# Mutations in a three-helix minibinder against an Imm-5-like domain protein

## Starting design and its placement

The target is an Imm-5-like domain-containing protein from Bacillota; the sequence shown may be only one domain of it. The binder is a 77-residue minibinder. All structures here are modelled, and every stated effect on binding is a calculation, not a laboratory measurement.

Target sequence: MDPRIYSWNTHEQQHRPSLPSPCKIKIQDDVALRLELEQVLEKLPHRSLAIWALEQASSFLIHLDSHLAEDPRIQQAIIVFEQRIARTCSAYEMRQAGFLANQLAKESVSERSKYAARTFAQAIAAGHMRGHAIVSADYSIKTINLIAPQKLEPVVTQRLKQIETAKKRRILTNV

Starting design: SDLDDNSFSSMEEVEEMIDFDLTMLGDSISLREAELLESFLKDFYNKYFKKNPSKEDLKRYKKSLKKIKKYIKKNKQ

The predicted pose of the binder on its target:
Amino acid sequence: MDPRIYSWNTHEQQHRPSLPSPCKIKIQDDVALRLELEQVLEKLPHRSLAIWALEQASSFLIHLDSHLAEDPRIQQAIIVFEQRIARTCSAYEMRQAGFLANQLAKESVSERSKYAARTFAQAIAAGHMRGHAIVSADYSIKTINLIAPQKLEPVVTQRLKQIETAKKRRILTNV
Amino acid sequence: SDLDDNSFSSMEEVEEMIDFDLTMLGDSISLREAELLESFLKDFYNKYFKKNPSKEDLKRYKKSLKKIKKYIKKNKQ
């Protein structure tokens, strides 16, 4: 074994900061439901967490600007993600797919589309590293804040759906 | 049954991951993730490089550490 081989996964397990993770973006949110979500997500193995993140994000692709709605980079990123889930590509290749997906955010004209694209790109990047999953979920809340300003009901609905689908994913992975 | 590990053997590889997480997705990682990147970089460097680093490895370490610390400071304000 090469003594210079050093594992991110081992390091992450040994050094996980306490919950809740600080939310980086300014969102109108239900902070108790966000914490509940994080508690469920922490219990998912990385593979299951990444699958959850992309499933959660996919419902937001409808909010992209029309010129991006059928952009081939969407399917290109999903193909690489599926290869990661099938263990046929590296974390490096997954990072390249995350970069590709983020170009949709850079090319967005509306703020709604920008944050929907970020929701997707962060979910793709969850195949690289666990920490992107909650960021994707937070960007989904930002997208909702833009679609339905000052309305907490759709935020609560989204957070509850996030929690319930994460719990279902945990059952399916027998963890 | 989980995803293959993201393992590193060079400062160049660690720099690439850090650059991706800090810059490629628009400053969107959490403080939690940024703190993990910092501790990872320090532990990796201290374990394998600190005793006798090449000029290139020391430069990559200092550059990456500066980027992470700047990001953390920006996001704590």

In the modelled complex, the binder's N-terminal loop runs past the target's Pro45 to Arg47 and Arg84 to Arg87. Asp2 of the binder hydrogen-bonds through its side chain to the backbone of the target's His46 and Arg47. Helix 1 places Phe20 among the target's Arg95, Gly98, Phe99, Ala125 and His128, while Glu16 forms a salt bridge with the target's Arg95. Helix 2 sets Phe40, Phe44 and Tyr48 against the target's N-terminal segment around Tyr6, Trp8 and His11, and its Arg32 pairs with the target's Glu42. Helix 3 contributes only Asn75, beside the target's Lys24.

Each design below is compared with the working design, the best found up to that point.

## Ser1 to Trp and Arg32 to Asn

Relative to the working design, Ser1 to Trp with Arg32 to Asn seems to leave predicted complex formation about unaffected, and neither mutation is kept. Trp1 swaps a backbone hydrogen bond to the target's Arg87 for side-chain contact with Arg47 and Arg87. Asn32 still touches the target's Pro17 and Ser21 but loses the salt bridge with Glu42. That bridge may add little because the target's Arg16, of like charge, also lies close to Arg32.

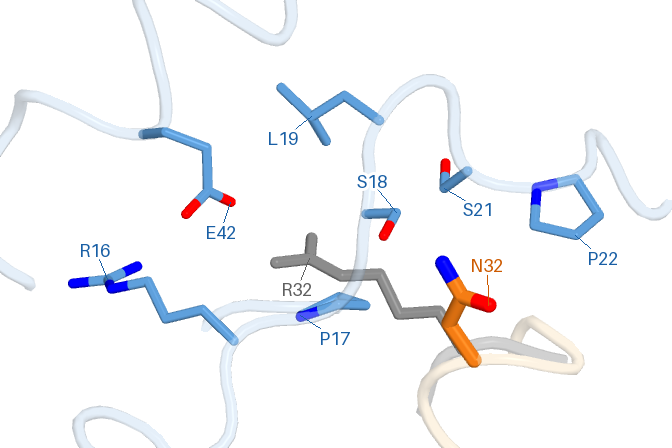
Arg32 to Asn, with the old side chain in gray, the new one in orange and the target's residues, including Arg16, Pro17, Ser21 and Glu42, in blue. Only one of the repeated predictions is pictured each time, with dashes for its possible hydrogen bonds; only those that persist from model to model count as bonds in the text.

## Ser9 to Thr and Asn75 to Ala

Entry for Ser9 to Thr with Asn75 to Ala: relative to the working design, predicted binding improves, and both mutations are carried forward. Thr9, in the N-terminal loop, adds contact with the target's Ile5 to the existing one with Arg4. Ala75 gives up side-chain contact with the target's Lys24 but makes a backbone hydrogen bond to it. Thr's extra methyl group may help beside Ile5, though the pair does not show which mutation matters.

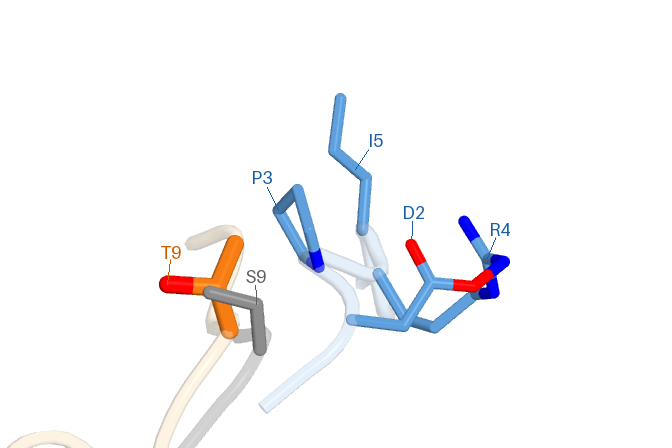
Ser9 to Thr near the target's Asp2, Pro3, Arg4 and Ile5.

## Leu25 to Tyr

A single change is made to the binder, Leu25 to Tyr, and the predicted outcome for binding is an improvement. Tyr25 joins the working design. Leu25, on helix 1, rests on the target's His132 and Val135. Tyr25 keeps both contacts, reaches Gly131 and adds a side-chain hydrogen bond to the backbone of His132. A larger aromatic residue that also carries a polar group plausibly suits this mixed surface, and here no other mutation clouds the comparison.

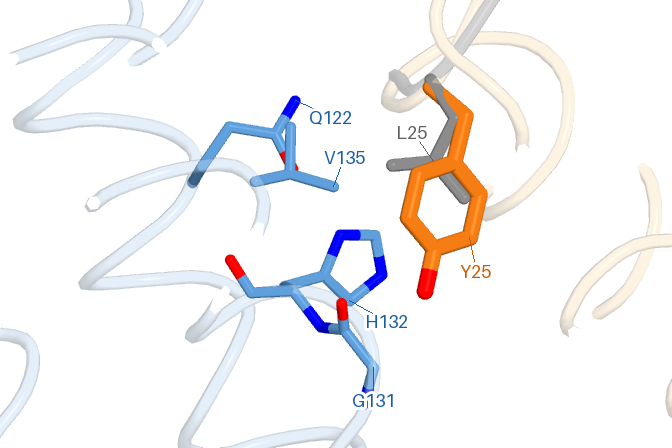
Leu25 to Tyr beside the target's Gln122, Gly131, His132 and Val135.

## Ser7 to Thr and Ala75 to Trp

Following Ser7 to Thr with Ala75 to Trp, this binder is predicted to bind the target less tightly, so the working design stands. Ser7 makes only marginal contact with the target, whereas Thr7 sits against the target's Ile5 and Ser7. Trp75 loses the backbone hydrogen bond to the target's Lys24 and spreads over Pro22, Cys23 and Lys24. Both residues gain contact, so the contacts do not explain the decline.

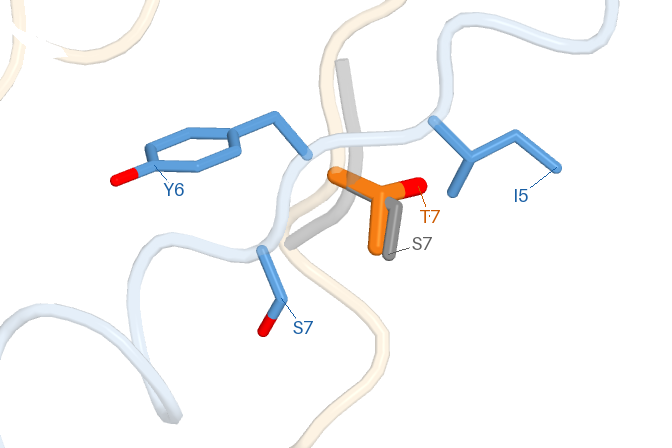
Ser7 to Thr next to the target's Ile5, Tyr6 and Ser7.

## Asn6 to Met, Asp21 to Leu and Ser28 to Arg

The mutant with Asn6 to Met, Asp21 to Leu and Ser28 to Arg is classified, by prediction, as strongly affinity-reducing, and it is set aside. Met6 trades a side-chain hydrogen bond to the backbone of the target's His128 for contact with Trp8, Ala91, His128 and Met129. Leu21 loses hydrogen bonds to His128 and His132, and Arg28 comes near the target's Arg118. Lost polar pairing and like charges may both contribute, but the three effects cannot be separated.

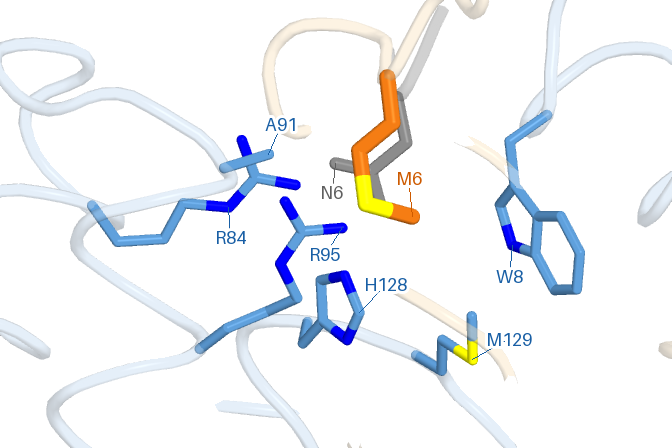
Asn6 to Met among the target's Trp8, Arg84, Ala91, Arg95, His128 and Met129.

## Thr9 to Lys

Thr9 to Lys leaves predicted binding to the target about unchanged, and Thr9 remains in the working design. Lys9 still touches the target's Ile5, as Thr9 does. Elsewhere, the binder's Asn6 gains hydrogen bonds to the target's Arg95 and His128, while Tyr48 loses its contact with Ile5. The position probably lies at a tolerant edge, where a long charged chain is neither rewarded nor penalized.

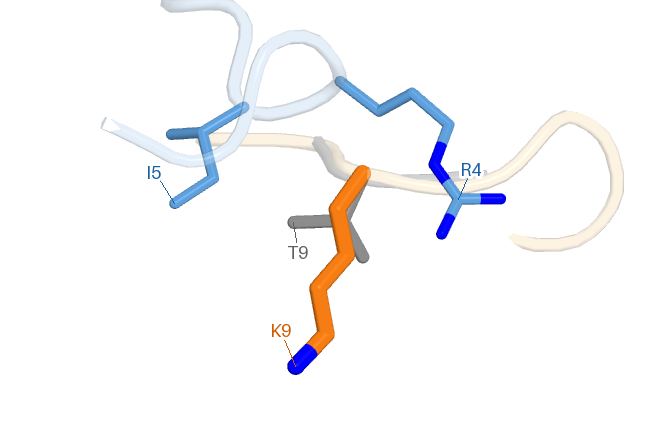
Thr9 to Lys near the target's Arg4 and Ile5.

## Phe20 to His, Arg32 to Asn and Phe40 to Met

Relative to the working design, Phe20 to His, Arg32 to Asn and Phe40 to Met together seem to leave predicted complex formation about unaffected; none is adopted. His20 keeps contact with the target's Arg95 and Phe99 and hydrogen-bonds to the backbone of Arg95, but leaves Gly98, Ala125 and His128. Asn32 again lacks the bridge to the target's Glu42. Met40 holds Trp8 and His11 while losing Tyr6. His20, still aromatic, may partly stand in for Phe, though its companions could mask a cost.

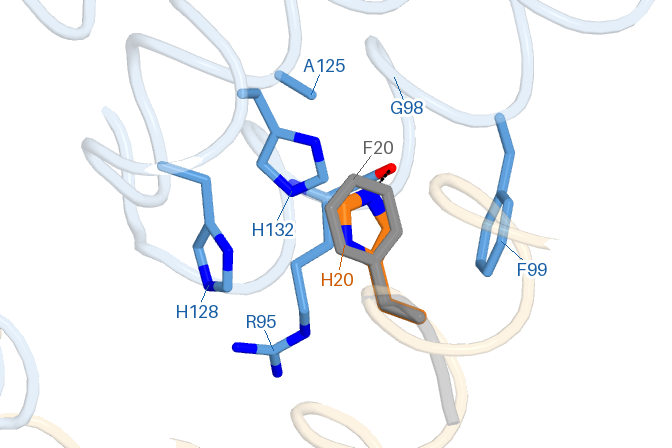
Phe20 to His among the target's Arg95, Gly98, Phe99, Ala125, His128 and His132.

## Asp21 to Gln and Met24 to Arg

Entry for Asp21 to Gln with Met24 to Arg: relative to the working design, predicted binding deteriorates sharply, and neither mutation is kept. Gln21 preserves the hydrogen bonds to the target's His128 and His132. Arg24 keeps Phe99 but loses side-chain contact with Gly98, Asn102 and Ala121, and the neighboring Phe20 loses Gly98, Ala125 and His128. A charged chain probably fits this largely nonpolar patch poorly, though Gln21 may also contribute.

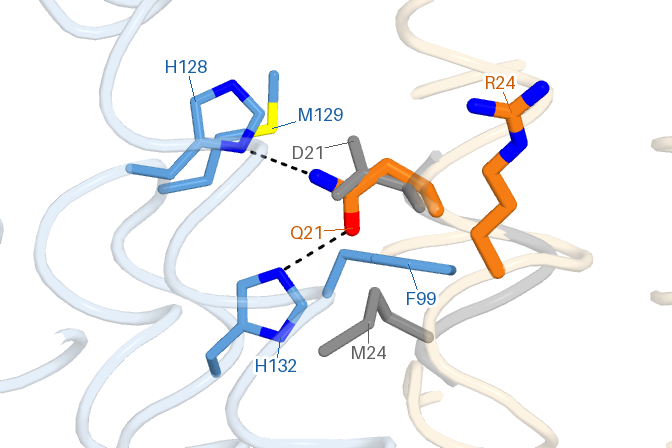
Met24 to Arg and Asp21 to Gln, with the old binder laid onto the new pose, near the target's Phe99, His128, Met129 and His132.

## Glu16 to Arg, Phe20 to Trp and Phe44 to Tyr

Three changes are made to the binder, Glu16 to Arg, Phe20 to Trp and Phe44 to Tyr, and the predicted outcome for binding is a large decline. The working design is retained. Arg16 loses the salt bridge with the target's Arg95 and finds no lasting partner. Trp20 keeps most of Phe20's neighbors but not Phe99. Tyr44 stays on the target's Tyr6 and adds a hydrogen bond to the backbone of Arg4. Placing positive charge near Arg95 is a plausible liability, but the mutations are not tested apart.

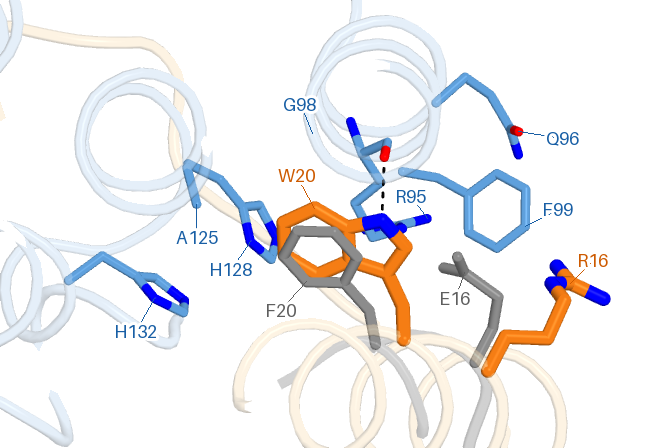
Phe20 to Trp and Glu16 to Arg around the target's Arg95, Gln96, Gly98, Phe99, Ala125, His128 and His132.

## Asp4 to Ser and Phe20 to Leu

Following Asp4 to Ser with Phe20 to Leu, this binder is predicted to bind the target much less tightly, and both mutations are dropped. Ser4 retains the backbone hydrogen bond to the target's Arg84 and gains others, to Arg84 and Asn9. Leu20 touches only Phe99, where Phe20 also meets Arg95, Gly98, Ala125 and His128. The smaller, non-aromatic side chain probably fills this site less well, although Ser4 is not cleared.

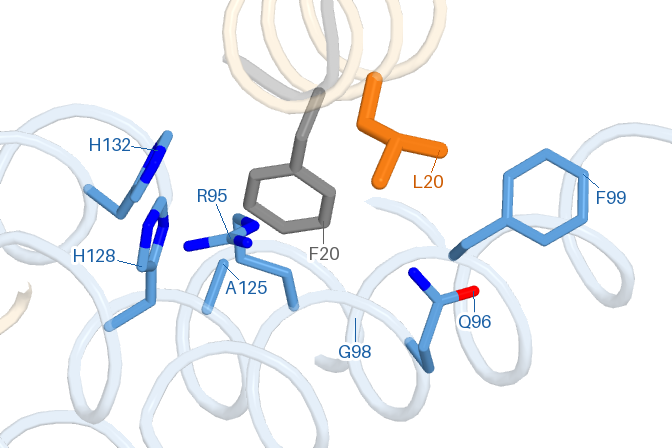
Phe20 to Leu among the target's Arg95, Gln96, Gly98, Phe99, Ala125, His128 and His132.

## Asp4 to Gln, Ser7 to Val and Phe20 to Ile

The mutant with Asp4 to Gln, Ser7 to Val and Phe20 to Ile is classified, by prediction, as strongly affinity-reducing, and the working design is unchanged. Gln4 keeps its backbone hydrogen bond to the target's Arg84 but loses contact with Arg87. Val7 gains Ile5. Ile20 retains only Arg95 from Phe20's set of neighbors. Loss of aromatic surface at position 20 is again a likely factor, with the other two mutations unresolved.

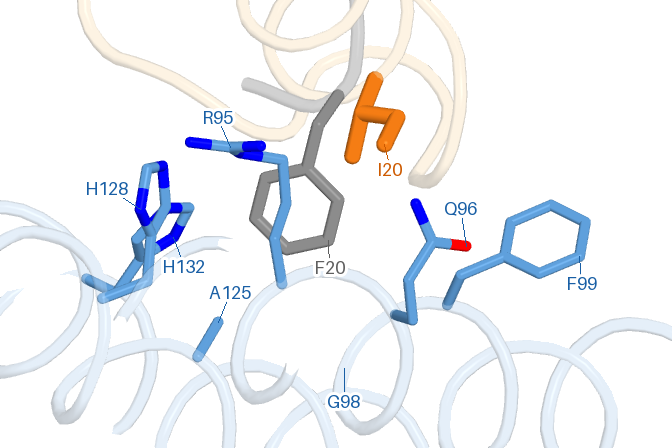
Phe20 to Ile among the target's Arg95, Gln96, Gly98, Phe99, Ala125, His128 and His132.

## Ser7 to Glu, Tyr25 to Gly and Arg32 to Lys

Ser7 to Glu, Tyr25 to Gly and Arg32 to Lys together greatly weaken predicted binding to the target, and none is carried forward. Glu7 touches the target's Ile5. Gly25 gives up Gly131, His132 and Val135 along with the hydrogen bond to the His132 backbone. Lys32 loses the salt bridge with Glu42 but hydrogen-bonds to Ser18. Gly has no side chain to replace Tyr25's contacts, which may account for much of the loss, though not demonstrably all.

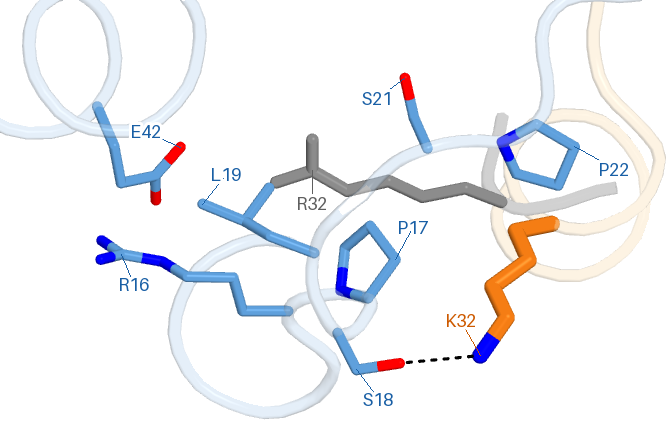
Arg32 to Lys near the target's Arg16, Pro17, Ser18, Leu19, Ser21, Pro22 and Glu42.

## Asp4 to Thr, Asn6 to Asp and Ser28 to Ala

Relative to the working design, Asp4 to Thr, Asn6 to Asp and Ser28 to Ala together seem to favor predicted complex formation with the target, and all three enter the working design. Thr4 keeps both the backbone hydrogen bond to the target's Arg84 and the contact with Arg87. Asp6 gains a salt bridge with Arg95 and a hydrogen bond to the His128 side chain. Ala28 stays on Ile25 but loses a hydrogen bond to Tyr139. Asp6's negative charge suits Arg95, a likely but unisolated source of the gain.

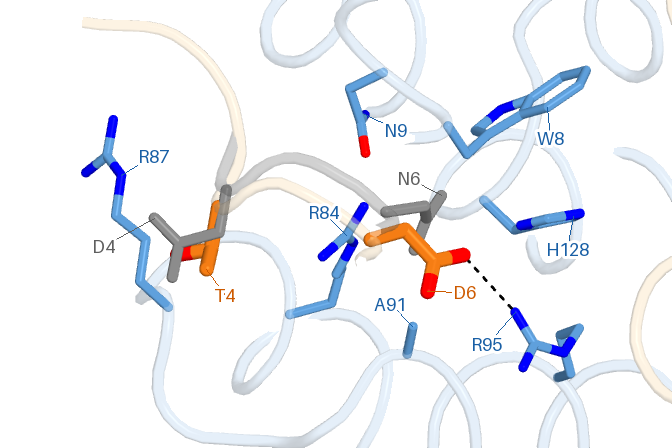
Asn6 to Asp and Asp4 to Thr near the target's Trp8, Asn9, Arg84, Arg87, Ala91, Arg95 and His128.

## Phe20 to Asn and Arg32 to Trp

Entry for Phe20 to Asn with Arg32 to Trp: relative to the working design, predicted binding deteriorates sharply, and both mutations are rejected. Asn20 retains little beyond a marginal approach to the target's Gln96. Trp32 still meets Pro17 and Ser21 and touches Glu42, but without a salt bridge. A small polar side chain is probably a poor replacement for Phe20's broad aromatic contact; Trp32's share is unknown.

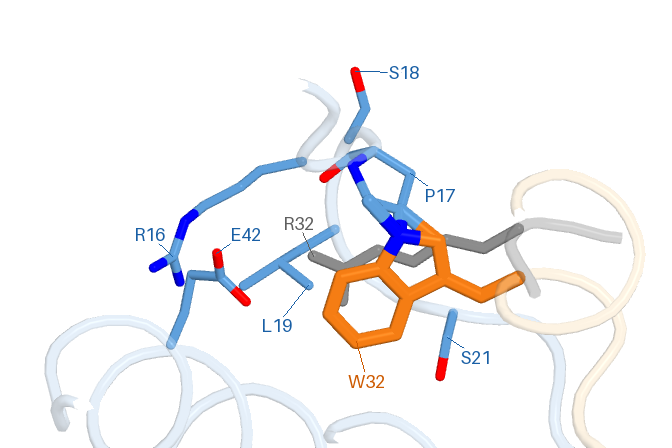
Arg32 to Trp near the target's Arg16, Pro17, Ser18, Leu19, Ser21 and Glu42.

## Glu16 to Asp and Arg32 to Gln

Two changes are made to the binder, Glu16 to Asp and Arg32 to Gln, and the predicted outcome for binding is essentially no change. The working design keeps Glu16 and Arg32. Asp16, one carbon shorter, loses both the salt bridge with the target's Arg95 and the contact with Tyr92. Gln32 stays on Pro17 and hydrogen-bonds to the backbone of Pro20, without the bridge to Glu42. Neither salt bridge therefore appears essential, unless the two effects offset each other.

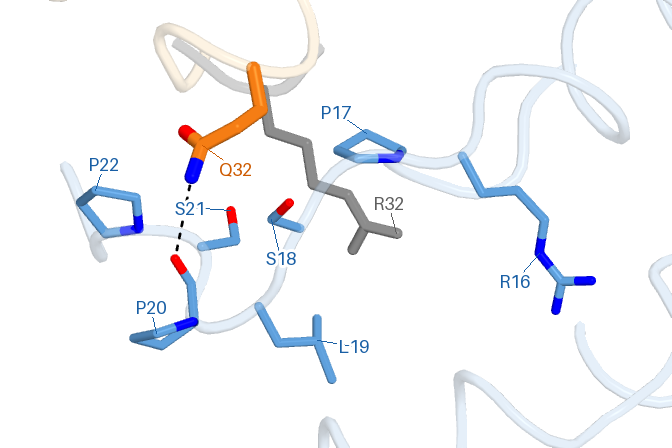
Arg32 to Gln near the target's Arg16, Pro17, Ser18, Leu19, Pro20, Ser21 and Pro22.

## Ile29 to Leu and Glu33 to Phe

Following Ile29 to Leu with Glu33 to Phe, this binder is predicted to bind the target less tightly, and neither mutation is kept. Residue 29 has only slight contact with the target's Lys24 before and after. Phe33 leaves Gly131, stays on Met129 and gains Trp8, moving away from Glu12. Since Phe33 also removes a like-charge approach to Glu12, its direct contacts do not explain the decline. Lost hydrogen bonds from the binder's Asp5 and Asp6 may play a part.

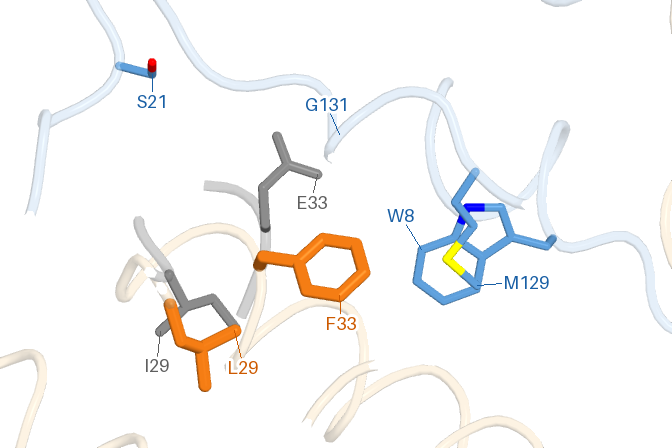
Glu33 to Phe and Ile29 to Leu near the target's Trp8, Ser21, Met129 and Gly131.

## Thr9 to Ser

The Thr9 to Ser mutant is classified, by prediction, as roughly affinity-neutral, and Thr9 stays. Ser9 loses the contact with the target's Ile5 and gains no lasting replacement. That small nonpolar contact apparently carries little weight. Tested alone, this reversal suggests that Thr9 contributed little to the earlier paired gain, although the surrounding design has since changed.

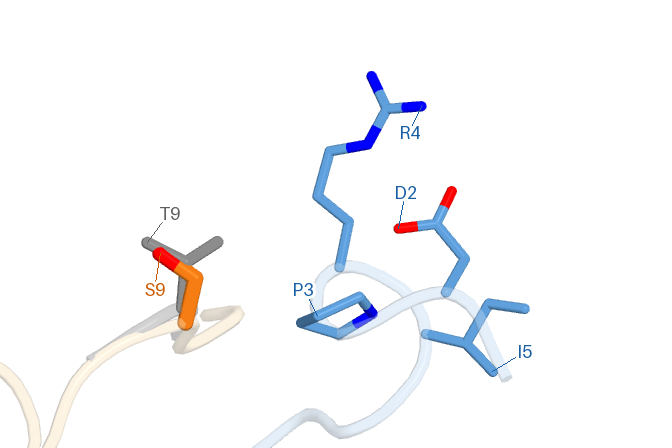
Thr9 to Ser near the target's Asp2, Pro3, Arg4 and Ile5.

## Ser1 to Arg, Asp6 to Tyr and Glu16 to Tyr

Ser1 to Arg, Asp6 to Tyr and Glu16 to Tyr together greatly weaken predicted binding to the target, and the working design stands. Arg1 sits near the like-charged Arg87. Tyr6 gains contact with Trp8 and His128 but loses the salt bridge with Arg95; Tyr16 keeps Tyr92 and loses its own bridge to Arg95. Removing both negative partners of Arg95 is a plausible cause, with Arg1 a possible contributor.

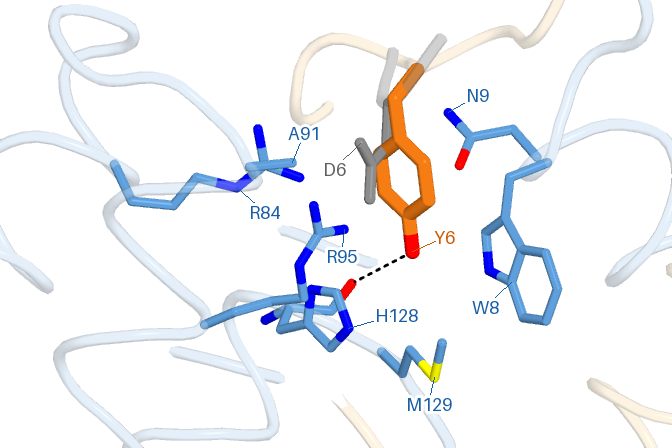
Asp6 to Tyr among the target's Trp8, Asn9, Arg84, Ala91, Arg95, His128 and Met129.

## The best design overall

The best design is the one reached with Thr4, Asp6 and Ala28, which also carries Thr9, Tyr25 and Ala75. It is predicted to bind far better than the starting design, and its modelled interface is a confident one.

Final design: SDLTDDSFTSMEEVEEMIDFDLTMYGDAISLREAELLESFLKDFYNKYFKKNPSKEDLKRYKKSLKKIKKYIKKAKQ

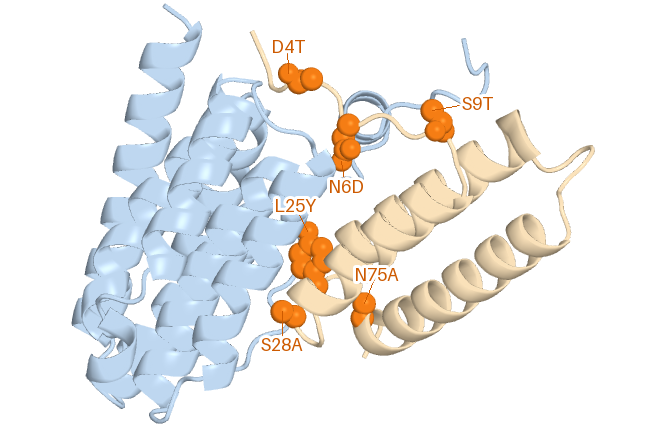
The whole final complex, with the target in pale blue, the binder in pale orange and the side chains that differ from the start as orange spheres.

## What this target wants from a binder

The predictions favor an aromatic side chain with a polar group at position 25, facing the target's Gly131, His132 and Val135. This is the clearest lesson, because Leu25 to Tyr is tested alone. At position 20, they favor Phe among the target's Arg95, Gly98, Phe99, Ala125 and His128. Leu, Ile, Asn and Trp all appear in much weaker designs, and only His appears in a neutral one, always with companion mutations.

Negative charge near the target's Arg95 looks useful. Asp6 arrives with an improvement, while Met6 and Tyr6 appear in poor designs. Glu16 is less clearly needed, since Asp16 is tolerated without its salt bridge, but Arg16 and Tyr16 are best avoided. At position 24, a nonpolar Met is the safer choice over Arg, and Asp21 is worth keeping for its hydrogen bonds to His128 and His132, though neither position is tested alone.

Other positions are more forgiving. Thr, Ser and Lys perform alike at position 9, and Asn or Gln can replace Arg32 without evident cost, whereas Lys32 and Trp32 occur only in much weaker designs. Small residues look prudent at positions 7, 28 and 75, where every larger replacement accompanies a loss. Finally, the predictions caution against adding positive charge near the target's arginines, and against counting contacts alone: several designs gain them and still fare worse.